The target is a DeoR family transcriptional regulator from Bacillota, or possibly one domain of it.

Target sequence: MLPAERRQFILDELYRNKAVAVNELAQQLDVTPMTIRRDLQLLEENGLVEKSHGGAILTESLVKEATYHNRKLVHIEEKQRMAEAALPLIESSMSLYIDAGTTNYELAVVMAKRPWDDLTVVTNDLAIAQVLTSVSGIEVIMLGGHIDAESDSSCGVFATHMVKQMHFDISFLGTQAITPDWRIMTANSEKIDVKRACVAASDKNILLADHSKFKKHKLYYIFDMWLLDMVISDYCAEAAEQQLFEEHQITFIHV

Starting nanobody, numbered sequentially along the chain: QVQLQESGGGLVQAGGSLRLSCAASGNVTYISTMGWYRQAPGKERELVASILLEHFTVYADSVKGRFTISRDNAKNTVYLQMNSLKPEDTAVYYCAARVKNYDSSTGYLVSVTVYWGQGTQVTVSS

Folding the sequences together gives this model.
């Protein structure tokens, strides 16, 4: 195994399991613990991991998000439960916006397991568009514009202009972070206006976000979570938080 | 400004039924979700059922299969049909309506206001 392949394996395990242990990795990869420590040091120097006692955890950043590939490996079971909870909300003949993200990708995967009648899906996510374009009864519209390489999604002024000419029955939104004071955040300023335009264009706005997005920060504010109609998540809200959701009349679906 | 008028509460024996209604008036154009909440003495207010427009309904686990929420958008009215009532259903029931506010110059959604009714007492005797 080449050193670069070994380091990618370590990253894949870290994203899958949230943490890695030096001795467990050394055993799995048939190398010395010192070899793994050196790999983790290099990954930490490149800002990809944060070293901990006997291992490493994922680095959190206000201005950077993990790549789309690595995010697909994280919280898969939780994302699948959220997707299954969202699927019954979709009816044939609807117009949908499906926002970029690996959580919404799992929604696209479960949608692809059955045929539809006259469903229209607009998305800015390359992988979602690819999954849905072969599904019977779905018309797919891919937003144009600048492609952000880290998210494999279109954003910016042209994507925003396209959305402003549209209307959706439902938008399924994603987020990189939800702050402790319930603000939806992004690391990429080009996503601000396209998300705001989608919310304005939709009758119903539904957020799919796993628990790891909660109580996090990113550099750019988009809007308060209270603007959304529904949140689907595995996040375990405390009693005071549930009361707050009820005061704002947010429909919170725990999965 | 939205005002909510609840009706249909009262006293009923266990196993009985009631139908609550809540009419919205005033500036009702951008009402999104309407719902019913309840608060028993000494307890936190909890969601009973909500309906987003006419399509999306959510029910508390404790009322699934017994309660049905419905909505008449032409009348801006939400209903709660409560069947097989239990003493545990005794509470003040509140109607709520969620109103979206848009910026007239940009068209963006900028805030949401939740309006609450005065509440109606439902008492289920054993």
């Amino acid at each position: 195994m080449l050193p670069a392949e070994r380091r990618q394996f370590i990253l894949d395990e870290l994203y899958r399991n949230k943490a890695v242990a030096v001795n467990e990795l050394a055993q799995q990869l048939d190398v010395t613990p010192m070899t793994i420590r050196r790999d983790l040091q290099l990954l930490e120097e490149n800002g990809l991991v944060e070293k901990s006692h006997g291992g490493a955890i994922l680095t959190e950043s206000l201005v950077k998000e993990a790549t789309y590939h690595n995010r697909k490996l994280v919280h898969i079971e939780e994302k699948q439960r959220m997707a299954e909870a969202a699927l019954p909300l979709i009816e044939s003949s609807m117009s949908l916006y499906i926002d970029a993200g690996t959580t919404n990708y799992e929604l696209a995967v479960v949608m692809a397991k059955r045929p539809w009648d006259d469903l229209t899906v607009v998305t800015n996510d390359l992988a979602i568009a690819q999954v849905l374009t072969s599904v019977s009864g779905i018309e797919v519209i891919m937003l144009g514009g600048h492609i952000d390489a880290e998210s494999d999604s279109s954003c910016g002024v042209f994507a925003t202009h396209m959305v402003k000419q549209m209307h959706f029955d439902i938008s399924f939104l994603g987020t990189q972070a939800i702050t402790p004071d319930w603000r939806i955040m992004t690391a990429n300023s080009e996503k601000i206006d396209v998300k705001r335009a989608c919310v304005a264009a939709s009758d119903k706005n539904i957020l799919l976000a796993d628990h790891s997005k909660f109580k996090k920060h990113k550099l750019y504010y988009i809007f308060d979570m209270w603007l959304l109609d529904m949140v689907i998540s595995d996040y375990c809200a405390e009693a005071a938080e549930q009361q707050l959701f009820e005061e704002h009349q947010i429909t919170f679906i725990h999965v | 400004q939205v005002q909510l008028q609840e009706s249909g509460g009262g006293l009923v024996q266990a196993g009985g039924s009631l139908r609550l209604s809540c009419a919205a008036s005033g500036n009702v154009t951008y009402i999104s979700t309407m719902g019913w909440y309840r608060q028993a003495p000494g307890k936190e207010r909890e969601l009973v059922a909500s309906i987003l427009l006419e399509h999306f309904t959510v029910y508390a686990d404790s009322v699934k299969g017994r309660f049905t929420i419905s909505r008449d958008n032409a009348k801006n009215t939400v209903y709660l049909q409560m069947n097989s009532l239990k003493p545990e259903d005794t509470a003040v029931y509140y109607c709520a309506a969620r109103v979206k506010n848009y910026d007239s110059s940009t068209g963006y959604l900028v805030s949401v206001t939740v309006y609450w009714g005065q509440g109606t007492q439902v008492t289920v005797s054993s």

All structures and binding effects described here are computed predictions, and none has been measured.

## Design 1: Leu109

In the binder's CDR3, Leu109 rests against the target's helical residues Val199 and Leu227. Can L109I do the same job?

Result: It ranks far worse. Ile109 reaches the same partners, although binder Thr33 loses target Gln249. The contacts hardly explain so large a drop; branching nearer the backbone may fit this spot poorly.

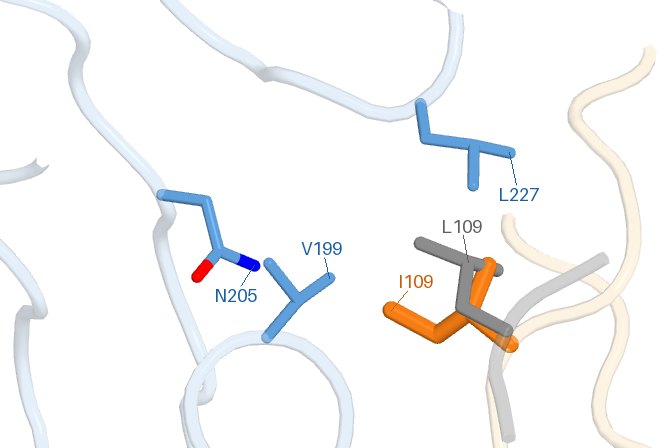
L109I beside target Val199, Asn205 and Leu227, with the old side chain gray, the new one orange and target residues blue. The close-ups each come from a single predicted structure, whose polar contacts are dashed; the description keeps to bonds found in a majority of the models.

## Design 2: Tyr108 and Leu109

Binder Tyr108 lies against target Lys164, Arg196 and Ala197, next to Leu109 on Val199 and Leu227. What does Y108F/L109I do?

Result: This pair ranks far worse. Phe108 keeps Lys164, but both edited residues shift onto target Ala200 and leave their other partners. Since L109I is costly alone, the missing hydroxyl cannot be singled out.

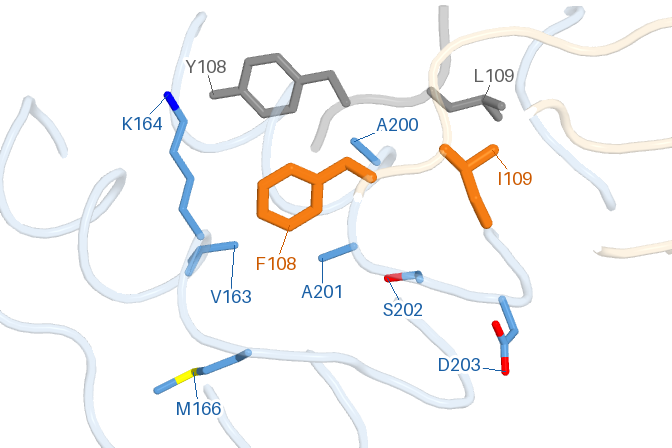
Y108F/L109I near target Lys164 and Ala200, with the old binder laid onto the new pose.

## Design 3: Val112

The binder's Val112, in CDR3, also touches target Leu227. How does the polar edit V112S fare?

Result: The design ranks worse. Ser112 hydrogen-bonds to the backbone of target Trp226 but gives up Leu227. The bond probably fails to repay the lost hydrophobic contact.

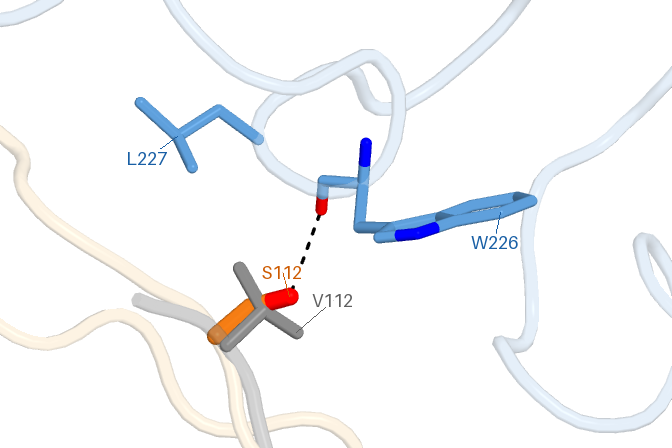
V112S beside target Trp226 and Leu227.

## Design 4: Arg98 and Tyr108

In CDR3, binder Arg98 forms a salt bridge with target Asp229, hydrogen-bonds to the backbone of Trp226 and Leu228, and engages Gln249. Binder Tyr108 covers target Lys164, Arg196 and Ala197. What follows from R98I/Y108V?

Result: It ranks far worse, and the binder cannot be placed reliably. Losing both a charged network and a broad aromatic surface is a plausible cause, though their shares are unknown.

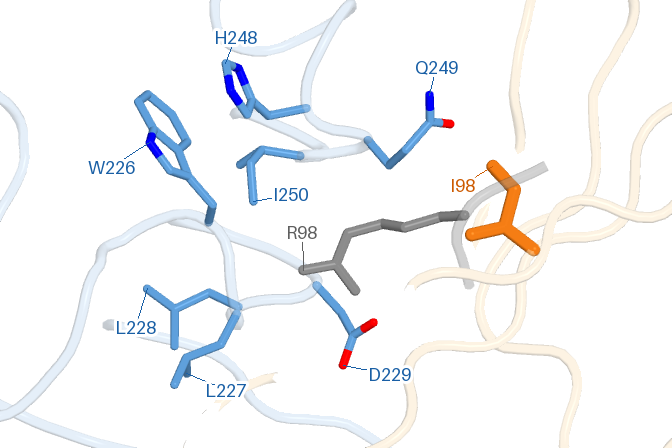
R98I, with target Trp226, Leu228, Asp229 and Gln249 among the residues drawn.

## Design 5: Gly107 and Val112

Binder Gly107 grazes target Ala200, while Val112 meets target Leu227. What happens when G107A/V112I enlarges both?

Result: The combination ranks worse. Both residues keep their partners, but binder Leu109 slides from target Val199 to Ala200, and binder Tyr30 gains a hydrogen bond to target Lys204. Either added methyl group might displace CDR3.

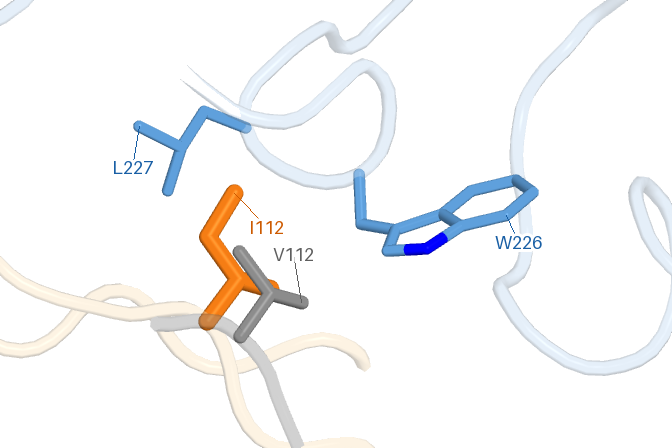
V112I beside target Trp226 and Leu227.

## Design 6: Ser32 and Leu109

The binder's Ser32, in CDR1, only brushes target Asp229; its Leu109 sits on target Val199 and Leu227. How does S32V/L109T compare?

Result: It ranks worse. Val32 settles against Asp229 as binder Leu52 leaves it, and Thr109 has no lasting contact. Threonine is probably too short and polar for the hydrophobic patch, though S32V may contribute.

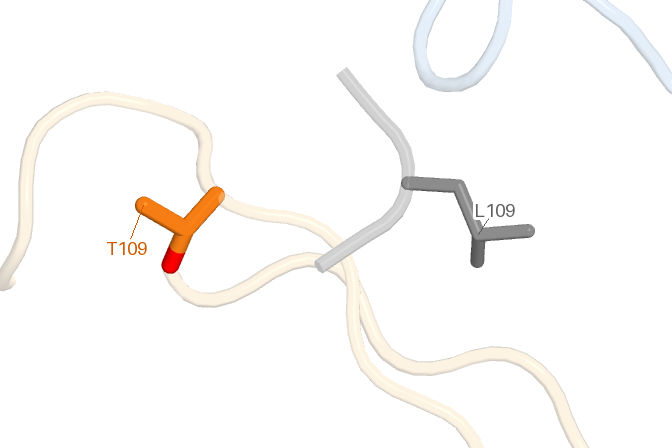
L109T, with the old binder laid onto the new pose and no target residue close enough to draw.

## Design 7: Thr29

Binder Thr29, in CDR1, makes no persistent contact with the target. Does T29S matter?

Result: It ranks better and becomes the working design. Ser29 also stays clear, but the backbones of binder Ser32 and Leu52 now hydrogen-bond to target Lys204, and binder Leu53 reaches target Leu89. Binder Thr33 and Tyr37 lose packing against target Gln249 and Glu246, respectively. The benefit seems indirect, perhaps from CDR1 settling differently.

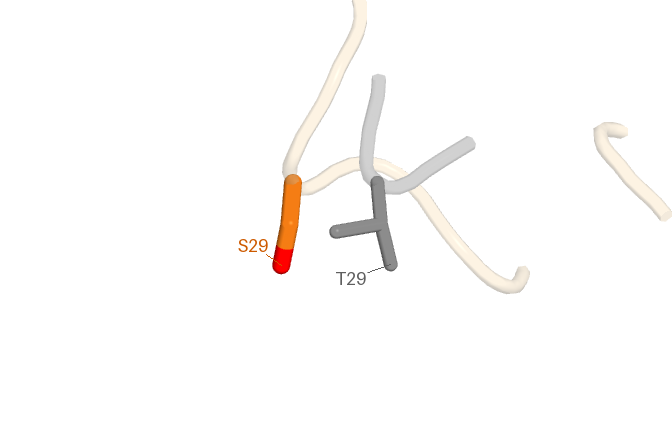
T29S, with no target residue near enough to show.

## Design 8: Ala97

At the base of CDR3, binder Ala97 lightly touches target Gln249. What does A97G change?

Result: The design ranks better, so the working design now carries T29S/A97G. Gly97 still only skims Gln249. Binder Thr33 gains a hydrogen bond to target Lys204, and binder His55 bonds to the backbone of target Leu89, while binder Ser32 loses a bond to target Asp229. A small shift in pose may be responsible.

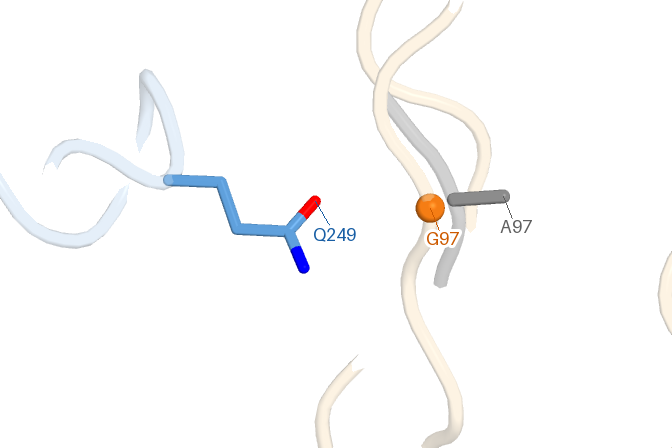
A97G beside target Gln249.

## Design 9: Arg98 and Lys100

Binder Arg98 and Lys100 both form salt bridges with target Asp229 and hydrogen-bond to nearby target backbone. Can they trade side chains through R98K/K100R?

Result: The swap ranks far worse. Arg100 keeps its salt bridge, while Lys98 retains backbone bonds but loses Asp229. Bonds from binder Ser32, Thr33 and Leu52 to target Lys204 also disappear. With charge unchanged, geometry probably matters, although neither edit is isolated.

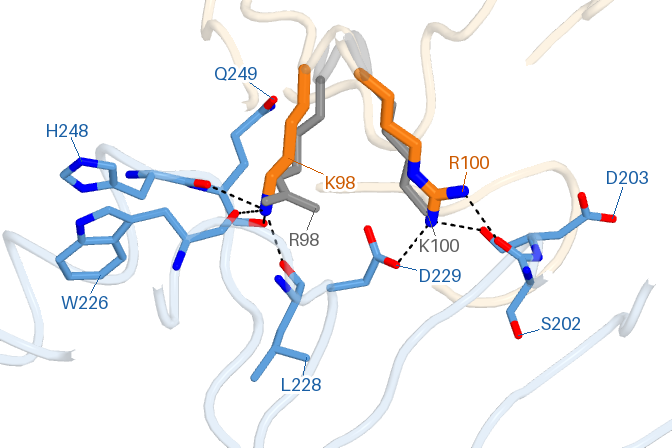
R98K/K100R among target residues including Asp203, Trp226, Asp229 and Gln249.

## Design 10: Val114

Late in CDR3, binder Val114 contacts target His248 and Gln249. What is the effect of V114I?

Result: It ranks about the same and is not kept. Ile114 holds Gln249 and lets go of His248, suggesting some tolerance at this position.

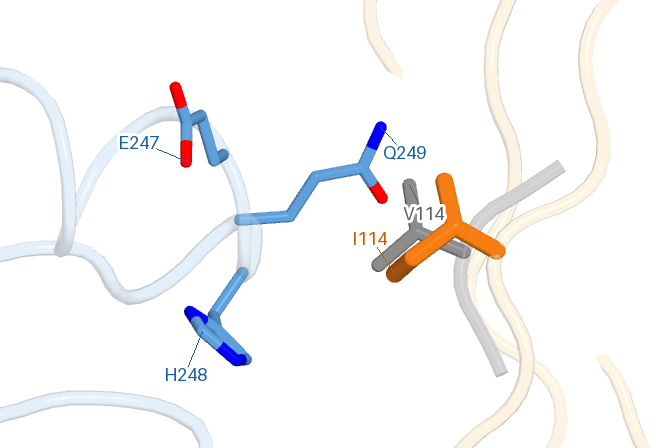
V114I beside target Glu247, His248 and Gln249.

## Design 11: Leu52 and Val110

In CDR2, binder Leu52 lies against target Lys204 and Met230, with its backbone bonded to Lys204. Binder Val110 just reaches target Arg196 and Leu227. How does L52D/V110A fare?

Result: This design ranks worse. Asp52 makes a salt bridge with Lys204 but loses the packing and backbone bond, and binder Ser32 and Thr33 also release Lys204. Ala110 only grazes Leu227. The charge pair may be a poor trade, though V110A could share the cost.

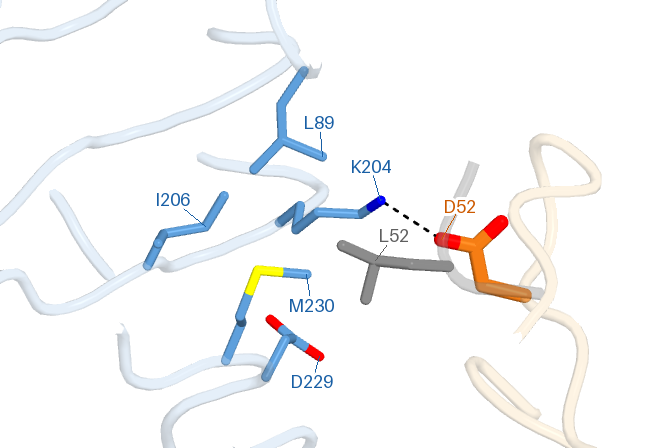
L52D near target Lys204, Asp229 and Met230.

## Design 12: Leu109

Binder Leu109 still rests on target Val199 and Leu227. How does L109I behave alongside T29S/A97G?

Result: Again it ranks far worse. Ile109 keeps both partners and adds target Ala200, yet binder Thr33, His55 and Phe56 lose contacts with target Lys204, Leu89 and Pro88, respectively. The different shape may disturb how the whole binder sits.

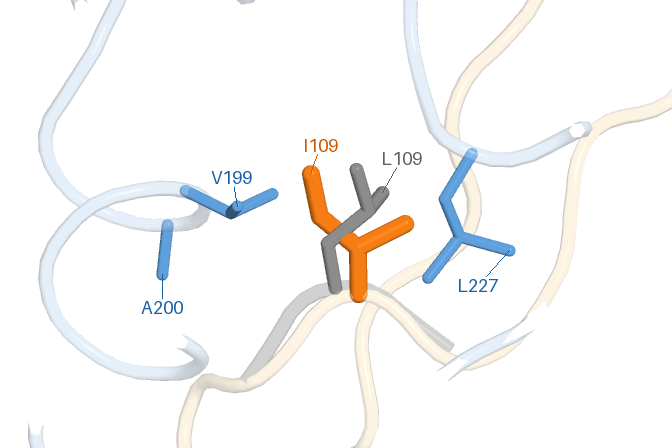
L109I beside target Val199, Ala200 and Leu227.

## Design 13: Leu109 and Ser111

Beside binder Leu109 and its target partners Val199 and Leu227, binder Ser111 makes glancing contact with Leu227. What do the rings of L109Y/S111F bring?

Result: The pair ranks far worse. Tyr109 finds no stable partner, and Phe111 still only skims Leu227. Tyrosine may be too bulky here, consistent with a preference for leucine's shape, but S111F is not tested alone.

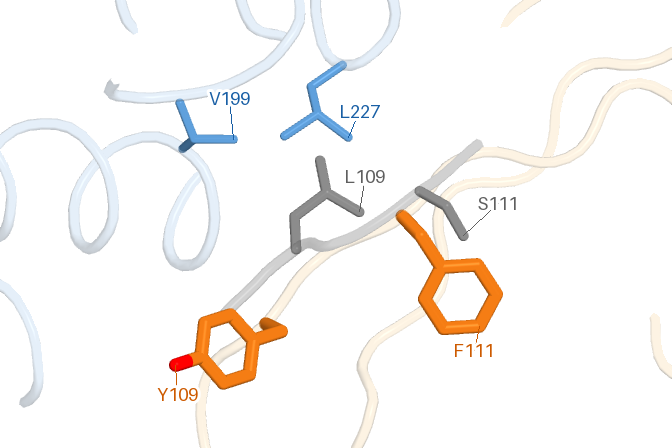
L109Y/S111F near target Val199 and Leu227.

## Design 14: Ser105

Binder Ser105, in CDR3, has no regular target partner. Does S105G make a difference?

Result: The ranking is essentially unchanged, and the working design stays as it is. Gly105 makes no lasting contact either, so this side chain appears dispensable.

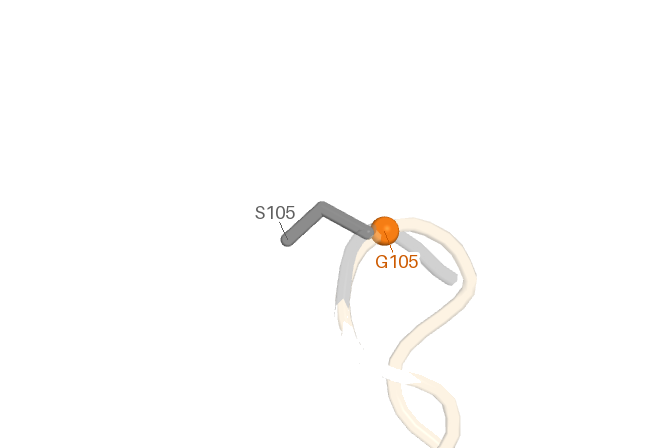
S105G, with no target residue within drawing range.

## Design 15: Tyr102

In CDR3, binder Tyr102 brushes target Ala200. What does a positive charge do in Y102R?

Result: It ranks far worse. Arg102 hydrogen-bonds to the backbone of target Ala200 and Ser202, and the binder's framework gains contacts with target Glu246 and Glu247. However, binder Thr33 and Leu52 lose their bonds to target Lys204, as does His55 to target Leu89. The new contacts may pull the binder into a less favorable pose.

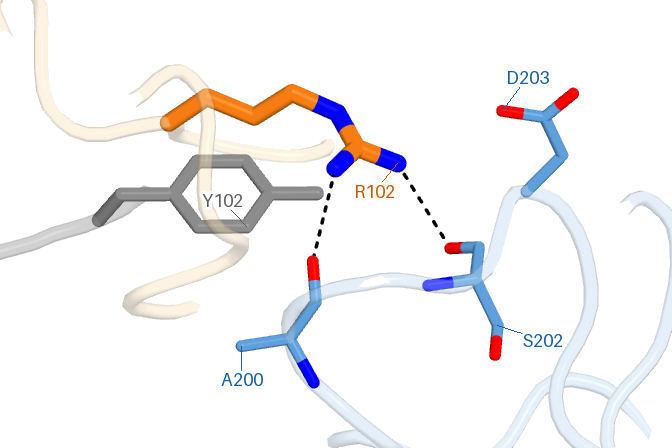
Y102R beside target Ala200, Ser202 and Asp203.

## Design 16: Thr57 and Gly97

Binder Thr57, in CDR2, has no sustained target contact, and Gly97 skims target Gln249. What comes of T57S/G97A, which restores the original alanine?

Result: It ranks better and becomes the working design. Ser57 stays clear, and Ala97 remains a marginal contact. Binder Ser32 regains its bond to target Asp229, binder Val58 meets target Thr251, and binder Lys100 bonds to the backbone of target Ser202, while Thr33 releases target Lys204. Only T57S separates this sequence from design 7, which suggests an indirect benefit from that edit.

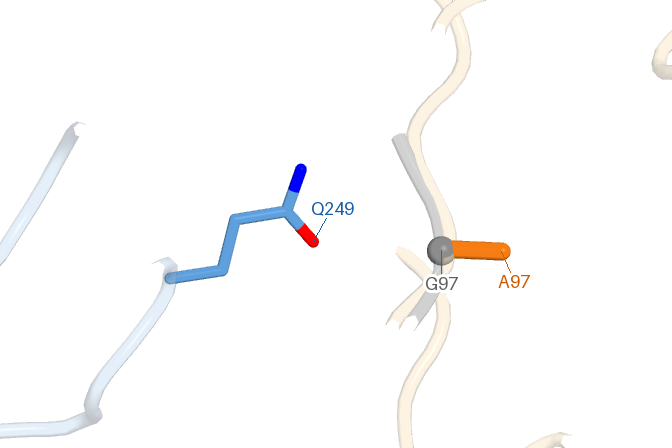
G97A beside target Gln249.

## What the predictions favor

The best design overall is design 16, which carries T29S/T57S relative to the start. It ranks far better than the starting nanobody, and its interface is predicted with confidence.

Final sequence: QVQLQESGGGLVQAGGSLRLSCAASGNVSYISTMGWYRQAPGKERELVASILLEHFSVYADSVKGRFTISRDNAKNTVYLQMNSLKPEDTAVYYCAARVKNYDSSTGYLVSVTVYWGQGTQVTVSS

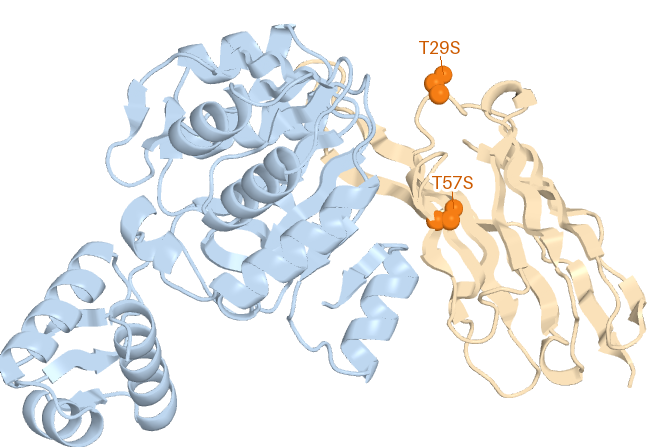
The final complex, with the target pale blue, the binder pale orange and the side chains that differ from the start as orange spheres.

The predictions favor binder Arg98 and Lys100, in that arrangement, pairing with target Asp229 and bonding to the surrounding backbone. On the target's helices, they favor binder Leu109 against Val199 and Leu227, a compact hydrophobic Val112 against Leu227, and Tyr108 across Lys164, Arg196 and Ala197, although Tyr108 is never edited alone.

In CDR2, hydrophobic Leu52, Leu53 and Phe56 together cover target Pro88, Leu89, Lys204 and Met230, while His55 bonds to target Leu89 and Glu91. The backbones of binder Ser32 and Leu52 hold target Lys204. Serine is preferred at binder positions 29 and 57, apparently through indirect effects, and positions 105 and 114 tolerate the small edits tried.

The predictions argue against replacing Leu109, even with isoleucine, and against exchanging Arg98 and Lys100 or placing arginine at 102. They also discourage trading hydrophobic contact for a hydrogen bond or salt bridge, as seen at binder position 112 and possibly at 52.